The starting design is a nanobody that sits with all three CDR loops against a largely helical patch of its target, an anti-sigma factor antagonist from Alphaproteobacteria. All effects on binding here are predictions, made by scoring computer-modelled interfaces rather than by measurement.

Target: MELHESTQDGVTIIAPKGNINRATSPELQARLGPMVEEGRSVVVDLSEAATVSSAGLRVMFIIAKAAGENSKFVLASPNEMVADILNVTGFASLITVKDDVESAISYVNSQ

Starting nanobody: QVQLVESGGGLVQPGRSLRLSCAASGYTVADYLMAWYRQAPGKQRELVASIYLYDVTVYADSVKGRFTISRDNGKNTVYLQMNSLKPEDTAVYYCNVILDTYWGQGTQVTVSS

Folding the sequences together gives this model.
Amino acid sequence: MELHESTQDGVTIIAPKGNINRATSPELQARLGPMVEEGRSVVVDLSEAATVSSAGLRVMFIIAKAAGENSKFVLASPNEMVADILNVTGFASLITVKDDVESAISYVNSQ
Amino acid sequence: QVQLVESGGGLVQPGRSLRLSCAASGYTVADYLMAWYRQAPGKQRELVASIYLYDVTVYADSVKGRFTISRDNGKNTVYLQMNSLKPEDTAVYYCNVILDTYWGQGTQVTVSS
């Protein structure tokens, strides 16, 4: 799975491209898990994420739990389909979702 | 290969309780994000409750405090305990893996005087 990494205002941004599913989410977990475990705050830029499956939600939830209170794990810029999935599944009440990366960075840095 | 069979519905008076069961085969309920949904006549299917890893749960505002989702991994079964039932809870209830697109028959719950 293609994962673009960048840094903005001290915040790590990971941008997956394509589907977040059973085949692709292990790489997402392997990249982000260590980051949040060492206390880094991460914004996942979903602007190029086409879909998210139940397996994808599971992995993102595991990463969020690993981040705990020591770092921030925030989702940003979901397309209309992915945003609907996050809302109708109740996932958005468990993990912070922002409309865009700038809002997510502001959220992370306001803590 | 995957089957989810809902049971435990019925006709009950307001204020009473029901416990719905969801027996799974082809899935290990401990490994998946499981949920209960409901669909009232003429309405879209809506999330009622979900259970995530580590037994983290989410509830629709309309059922919070009255309904409890749980699971028994030994029986590979998910439950929905429904207390203080209201006529507005009348619907067909479905159990599913979150984001699965195939739905079973469901179990009818009718709350009426």

Numbering runs sequentially along each chain, with no antibody scheme. The binder's CDR2 lies across target Phe61 and Leu94, CDR1 meets Leu57 and Arg58, and CDR3 rests near Ser54 and Thr89. Each mutant is built on, and compared with, the best design so far, which I call the template.

The first edit is L99F, in CDR3, where the leucine nestles among target Ser53, Ser54, Leu57, Ile85 and Thr89. The mutant ranks worse. The model cannot place it with confidence, perhaps because a rigid ring fits poorly where a branched aliphatic chain sat.

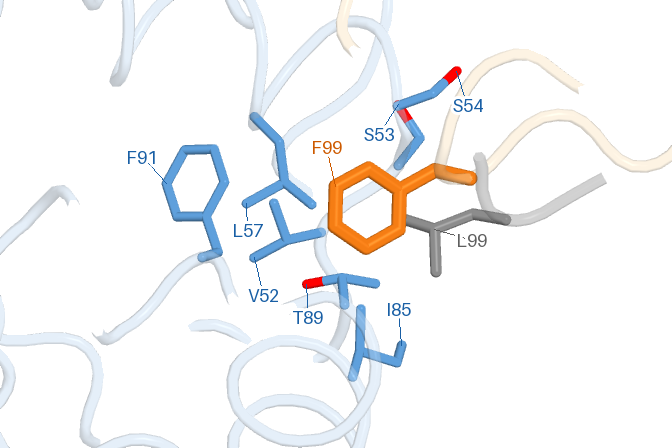
L99F beside target Ser54, Leu57, Ile85 and Thr89, with the old side chain in gray, the new one in orange and target residues in blue. Dashes in these pictures mark polar contacts in a single prediction; the text counts only contacts that most of the models share.

Y52F removes the hydroxyl from a CDR2 tyrosine that packs against target Phe61, Phe91 and Leu94 and hydrogen-bonds to the Thr89 backbone. Predicted affinity increases, and this becomes the template. Phe52 keeps the packing, while binder Ser50 now bonds to the Thr89 backbone. The greasy site probably suits a plain ring, with the serine covering the polar job.

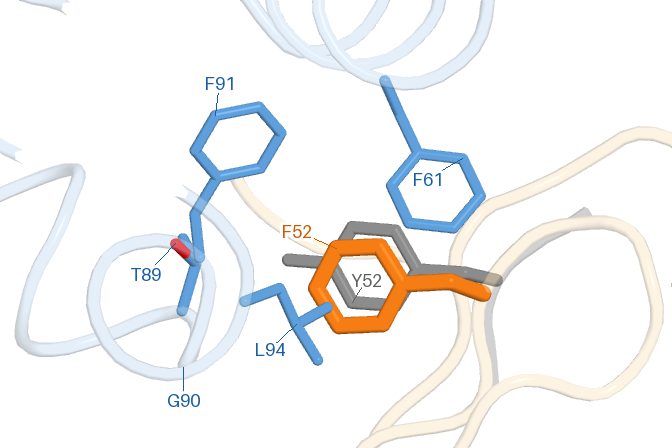
Y52F among target Phe61, Thr89, Phe91 and Leu94.

Next is Y54P, replacing a CDR2 ring that lies against target Phe61 and Lys65. By the model, this mutant is far less likely to bind. No reliable pose emerges. Proline gives up the aromatic surface and also constrains the backbone, and either could hurt.

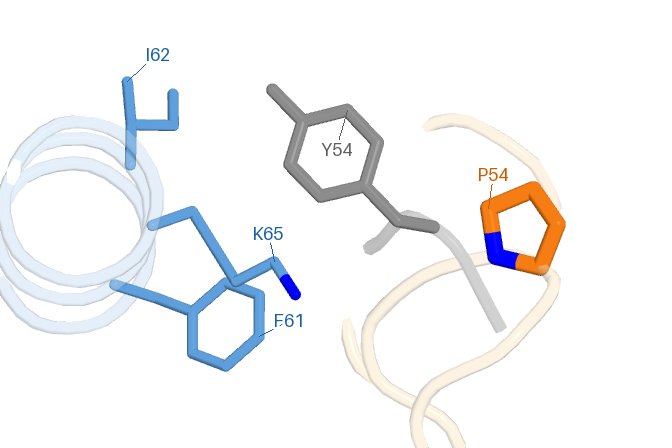
Y54P, laid onto the earlier design's pose, near target Phe61, Ile62 and Lys65.

Y32I, L33N and F52W come together. In CDR1, Tyr32 only grazes target Arg58 and Leu33 touches Leu57, while Phe52 has its contacts with Phe61, Phe91 and Leu94. The combination is a poorer predicted binder. Trp52 reaches additionally to Leu57 and Thr89, but Ile32 and Asn33 merely brush Arg58, and both the Ser50 hydrogen bond and binder Val56's contact with Leu94 disappear. The larger ring may displace its neighbours, though the blame cannot be assigned to one edit.

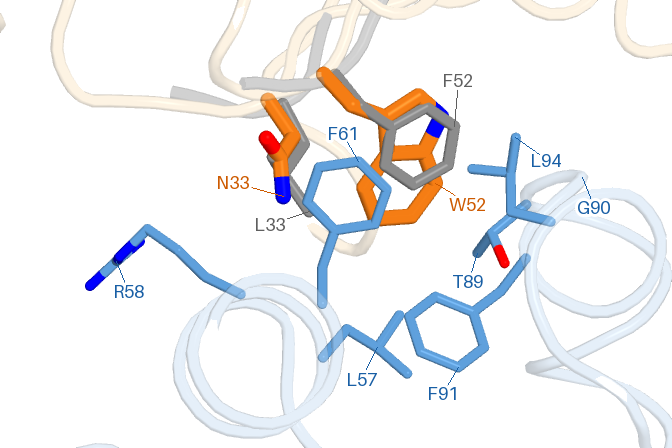
F52W and L33N with target Leu57, Arg58, Phe61, Thr89, Phe91 and Leu94.

F52T puts a small polar residue in place of the ring contacting target Phe61, Phe91 and Leu94. It is predicted to be very damaging. The pose becomes uncertain, presumably because threonine cannot fill that hydrophobic space.

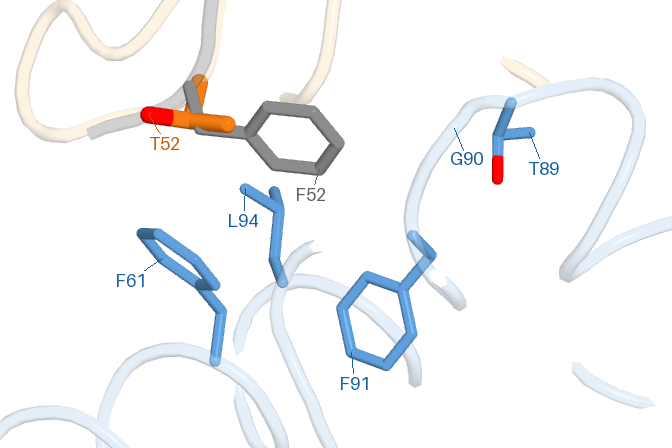
F52T with target Phe61, Phe91 and Leu94.

Another mutant combines F52Y, V56T and T101K. Phe52 and Val56 both lean on target Phe61 and Leu94, whereas Thr101 in CDR3 has no lasting contact. Predicted affinity decreases, and no convincing pose is found. Restoring the tyrosine undoes an earlier gain, and Thr56 brings a hydroxyl to a nonpolar contact, but the separate effects are unresolved.

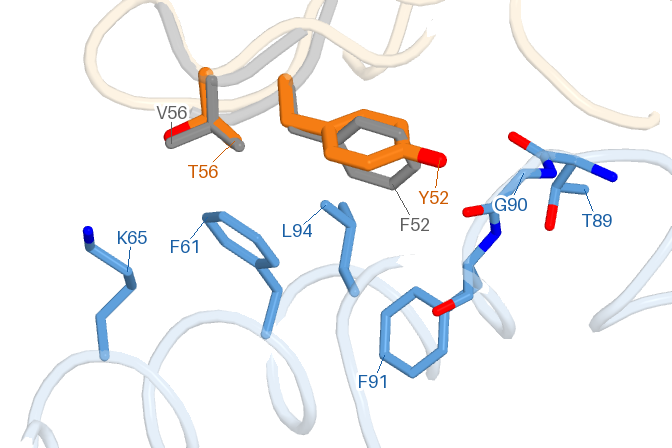
F52Y and V56T, laid onto the earlier design's pose, near target Phe61, Lys65, Phe91 and Leu94.

F52I, V58Y and L99Y alter the ring beside target Phe91, a CDR2 valine on target Gly90 and Leu94, and the leucine between Ser54 and Thr89. This mutant ranks far worse. Its placement is too uncertain to read contacts from. Losing the ring at 52 and adding one at 99 both echo earlier setbacks, so little can be said about Tyr58 itself.

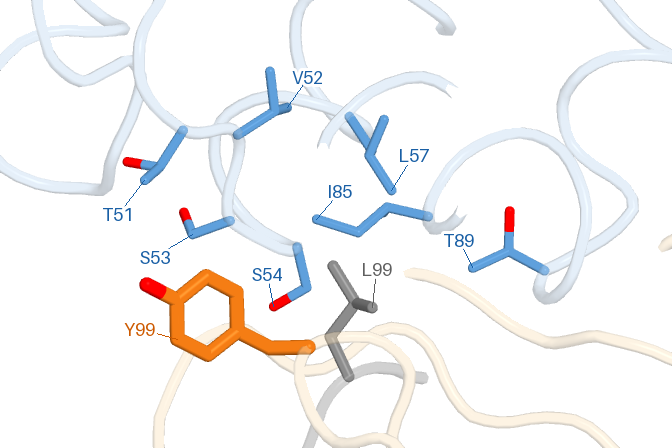
L99Y near target Ser53, Ser54, Leu57, Ile85 and Thr89.

Y32E puts an acid where the tyrosine skims target Arg58. Predicted affinity is essentially unchanged, so the template stays. Glu32 forms a salt bridge with Arg58, and binder Leu33 also packs on that arginine, while Leu99 loses target Leu57. The charge pair may only just repay the cost of shedding water, or the lost packing may offset it.

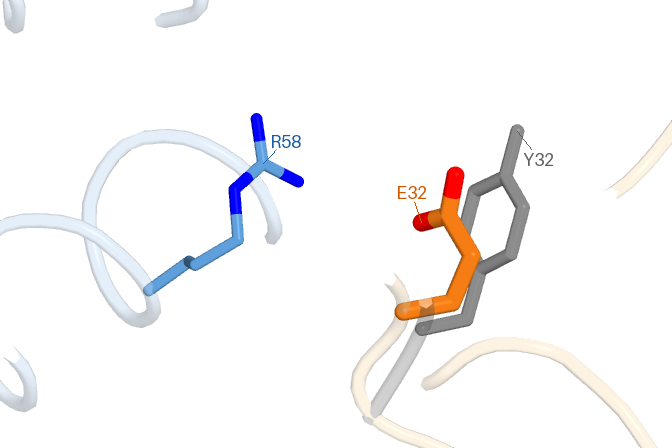
Y32E beside target Arg58.

With Y54V, a short branched side chain replaces the tyrosine on target Phe61 and Lys65. The result is a much poorer predicted binder, with no dependable pose. Since valine fares like proline, the loss of the long aromatic side chain is a likelier common cause than proline's backbone constraint.

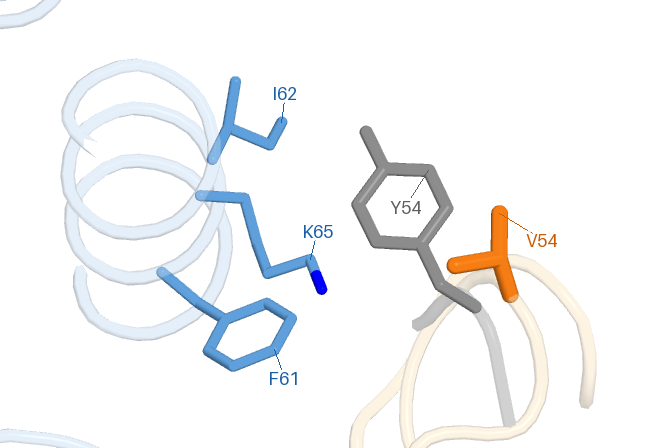
Y54V near target Phe61, Ile62 and Lys65.

L33S swaps the leucine touching target Leu57 for a small polar residue. By the model, it is less likely to bind. The complex has no well-defined pose. Together with the Asn33 mutant, this suggests that the position needs hydrophobic bulk.

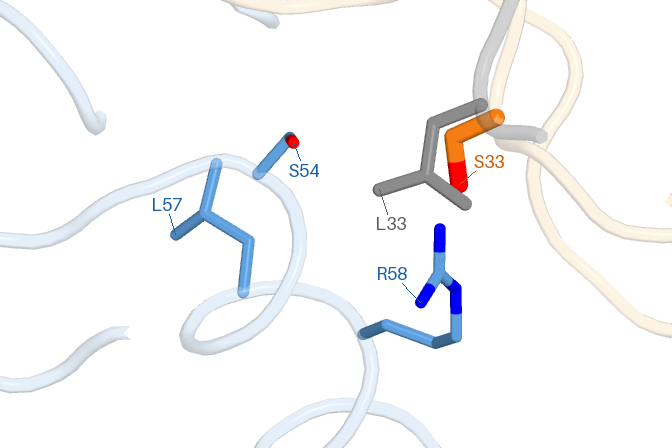
L33S with target Ser54, Leu57 and Arg58.

L99E introduces a charge where the leucine meets target Leu57, Ile85 and their polar neighbours. The edit is predicted to be damaging. Again the model settles on no trustworthy pose. Burying a carboxylate there is probably costly, and with the aromatic mutants in mind, both shape and polarity seem to matter.

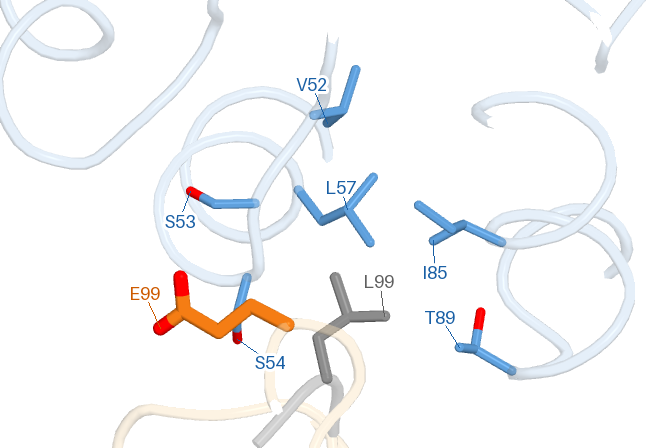
L99E among target Ser53, Ser54, Leu57, Ile85 and Thr89.

S50G removes the CDR2 side chain of the serine bonded to the target's Thr89 backbone. It ranks worse. Gly50 makes no persistent contact, and binder Val56 slips off Leu94. The hydrogen bond likely helps hold CDR2 in place, although glycine's flexibility could contribute too.

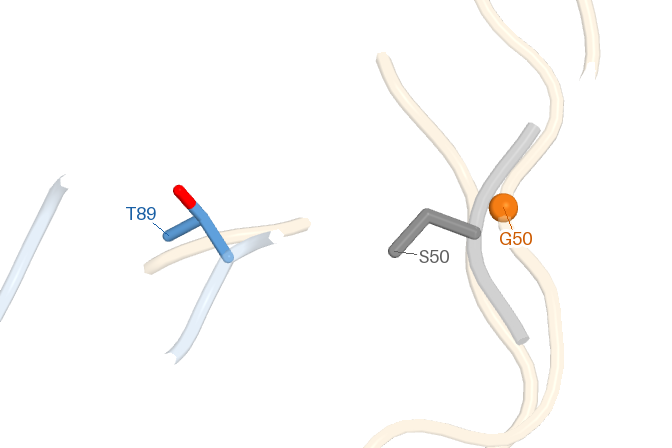
S50G beside target Thr89.

L53Q changes a CDR2 leucine resting on target Arg58, Phe61 and Ile62. This is predicted to be tolerated, with no real gain, and is not carried forward. Gln53 keeps Arg58 and Phe61 but drops Ile62, and binder Leu99 loses Ser54. The site may be open enough to accept a polar tip on a chain that can still pack.

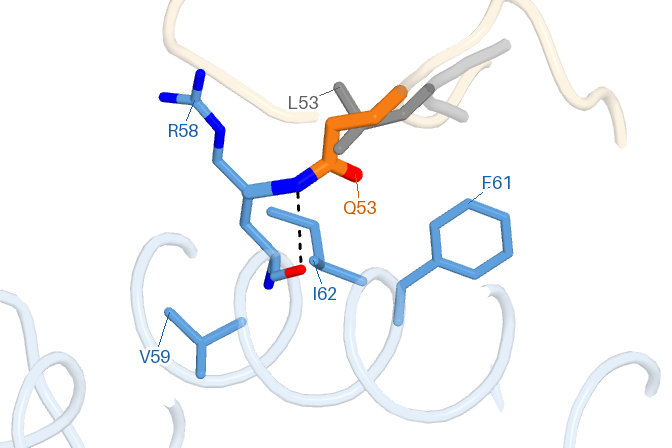
L53Q near target Arg58, Phe61 and Ile62.

V56Y enlarges the valine that contacts target Phe61 and Leu94. The mutant ranks about level with the template, which is retained. Tyr56 packs on Phe61 and Lys65, leaving Leu94. Binder Phe52 gains Gly90, but Tyr54 loses Phe61, so this looks like a trade of contacts between neighbours.

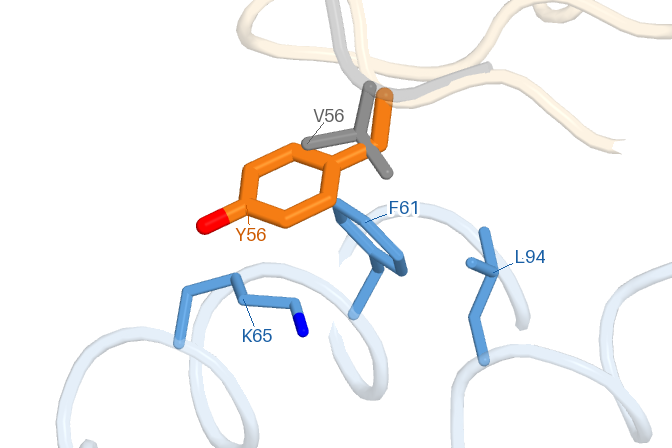
V56Y with target Phe61, Lys65 and Leu94.

Y32I, L53W and I98N span all three loops. Tyr32 is barely in contact with target Arg58, and Leu53 lies on Arg58, Phe61 and Ile62. Ile98 packs on Thr89 and hydrogen-bonds through its backbone to Ser54. Predicted affinity increases greatly, and all three edits enter the template.

Trp53 now packs on Arg58 and Phe61, Asn98 rests on Ser54, and Ile32 has no steady contact. The neighbours shift as well: binder Leu33 moves from Leu57 to Thr89, Phe52 trades Phe61 for Gly90, and Leu99 loses Ser53. A broad indole suits an arginine and a phenylalanine, and asparagine suits a serine, but no mutant isolates any of these edits.

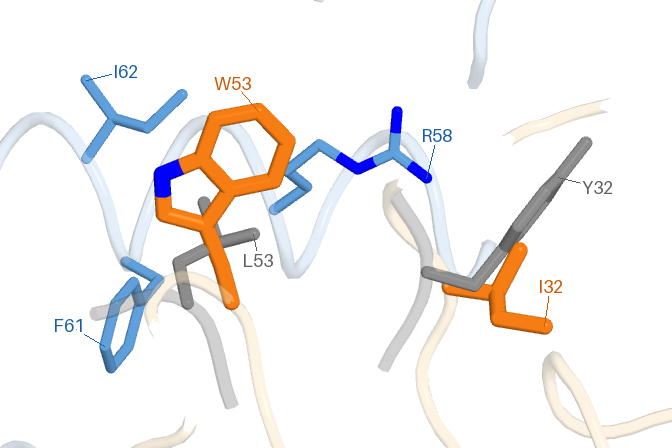
L53W and Y32I with target Arg58, Phe61 and Ile62.

D31W replaces a CDR1 aspartate that, in this template, only brushes target Arg58. The mutant is a poorer predicted binder. Trp31 finds no stable partner. The contacts explain little here, though losing a negative charge near the arginine may matter.

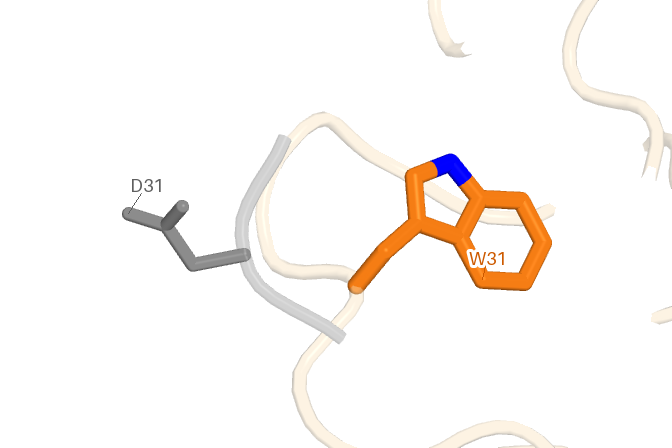
D31W, with the old binder laid onto the new pose and no target residue close enough to be drawn.

L33F enlarges the leucine that now packs on target Thr89. It is predicted to be advantageous and is kept. Phe33 stays on Thr89 and binder Phe52 gains that contact too, while Asn98 loses its packing on Ser54. The ring probably fills the space better, which fits the poor showing of smaller polar residues here.

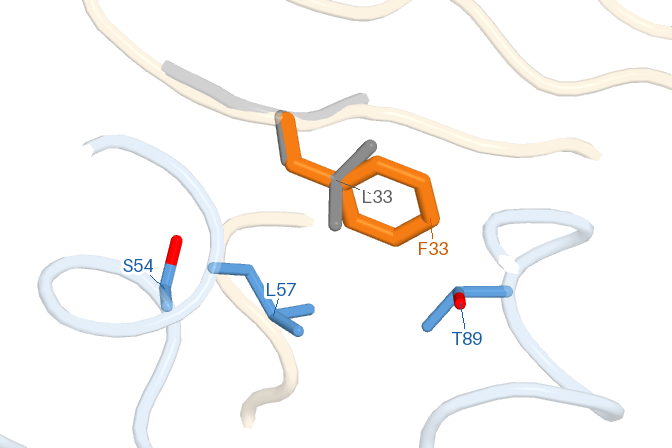
L33F with target Ser54, Leu57 and Thr89.

That mutant is the overall best. It carries Y32I, L33F, Y52F, L53W and I98N, ranks far better than the start, and has a confidently modelled interface.

Final nanobody: QVQLVESGGGLVQPGRSLRLSCAASGYTVADIFMAWYRQAPGKQRELVASIFWYDVTVYADSVKGRFTISRDNGKNTVYLQMNSLKPEDTAVYYCNVNLDTYWGQGTQVTVSS

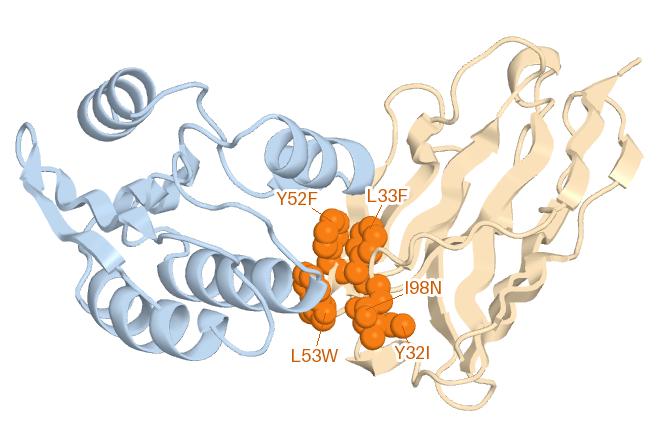
The whole final complex, with the target in pale blue, the binder in pale orange and side chains that differ from the start as orange spheres.

For this target, the predictions favor aromatic and aliphatic cover over the helical patch, anchored by hydrogen bonds to its backbone. Binder position 52 does best with phenylalanine, which in the final model packs on target Thr89, Gly90, Phe91 and Leu94. Position 54 favors its tyrosine against Phe61 and Lys65, and position 33 a large hydrophobe on Thr89. Position 99 prefers leucine, between Ser54 and Thr89. Trp53 covers Leu57, Arg58 and Phe61, although its benefit is seen only in combination. Binder Val56 and Val58 complete the packing around Leu94.

The polar anchors are binder Ser50, bonded to the Thr89 backbone, framework Tyr37, bonded to the Val88 backbone but never varied, and Asn98, which in the final model hydrogen-bonds to Ser54. Positions 32, 53 and 56 allow some latitude, though a salt bridge to Arg58 brings no predicted gain by itself. The predictions argue against shrinking the rings at 52 or 54, small polar residues at 33, a ring or an acid at 99, glycine at 50 and tryptophan at 31.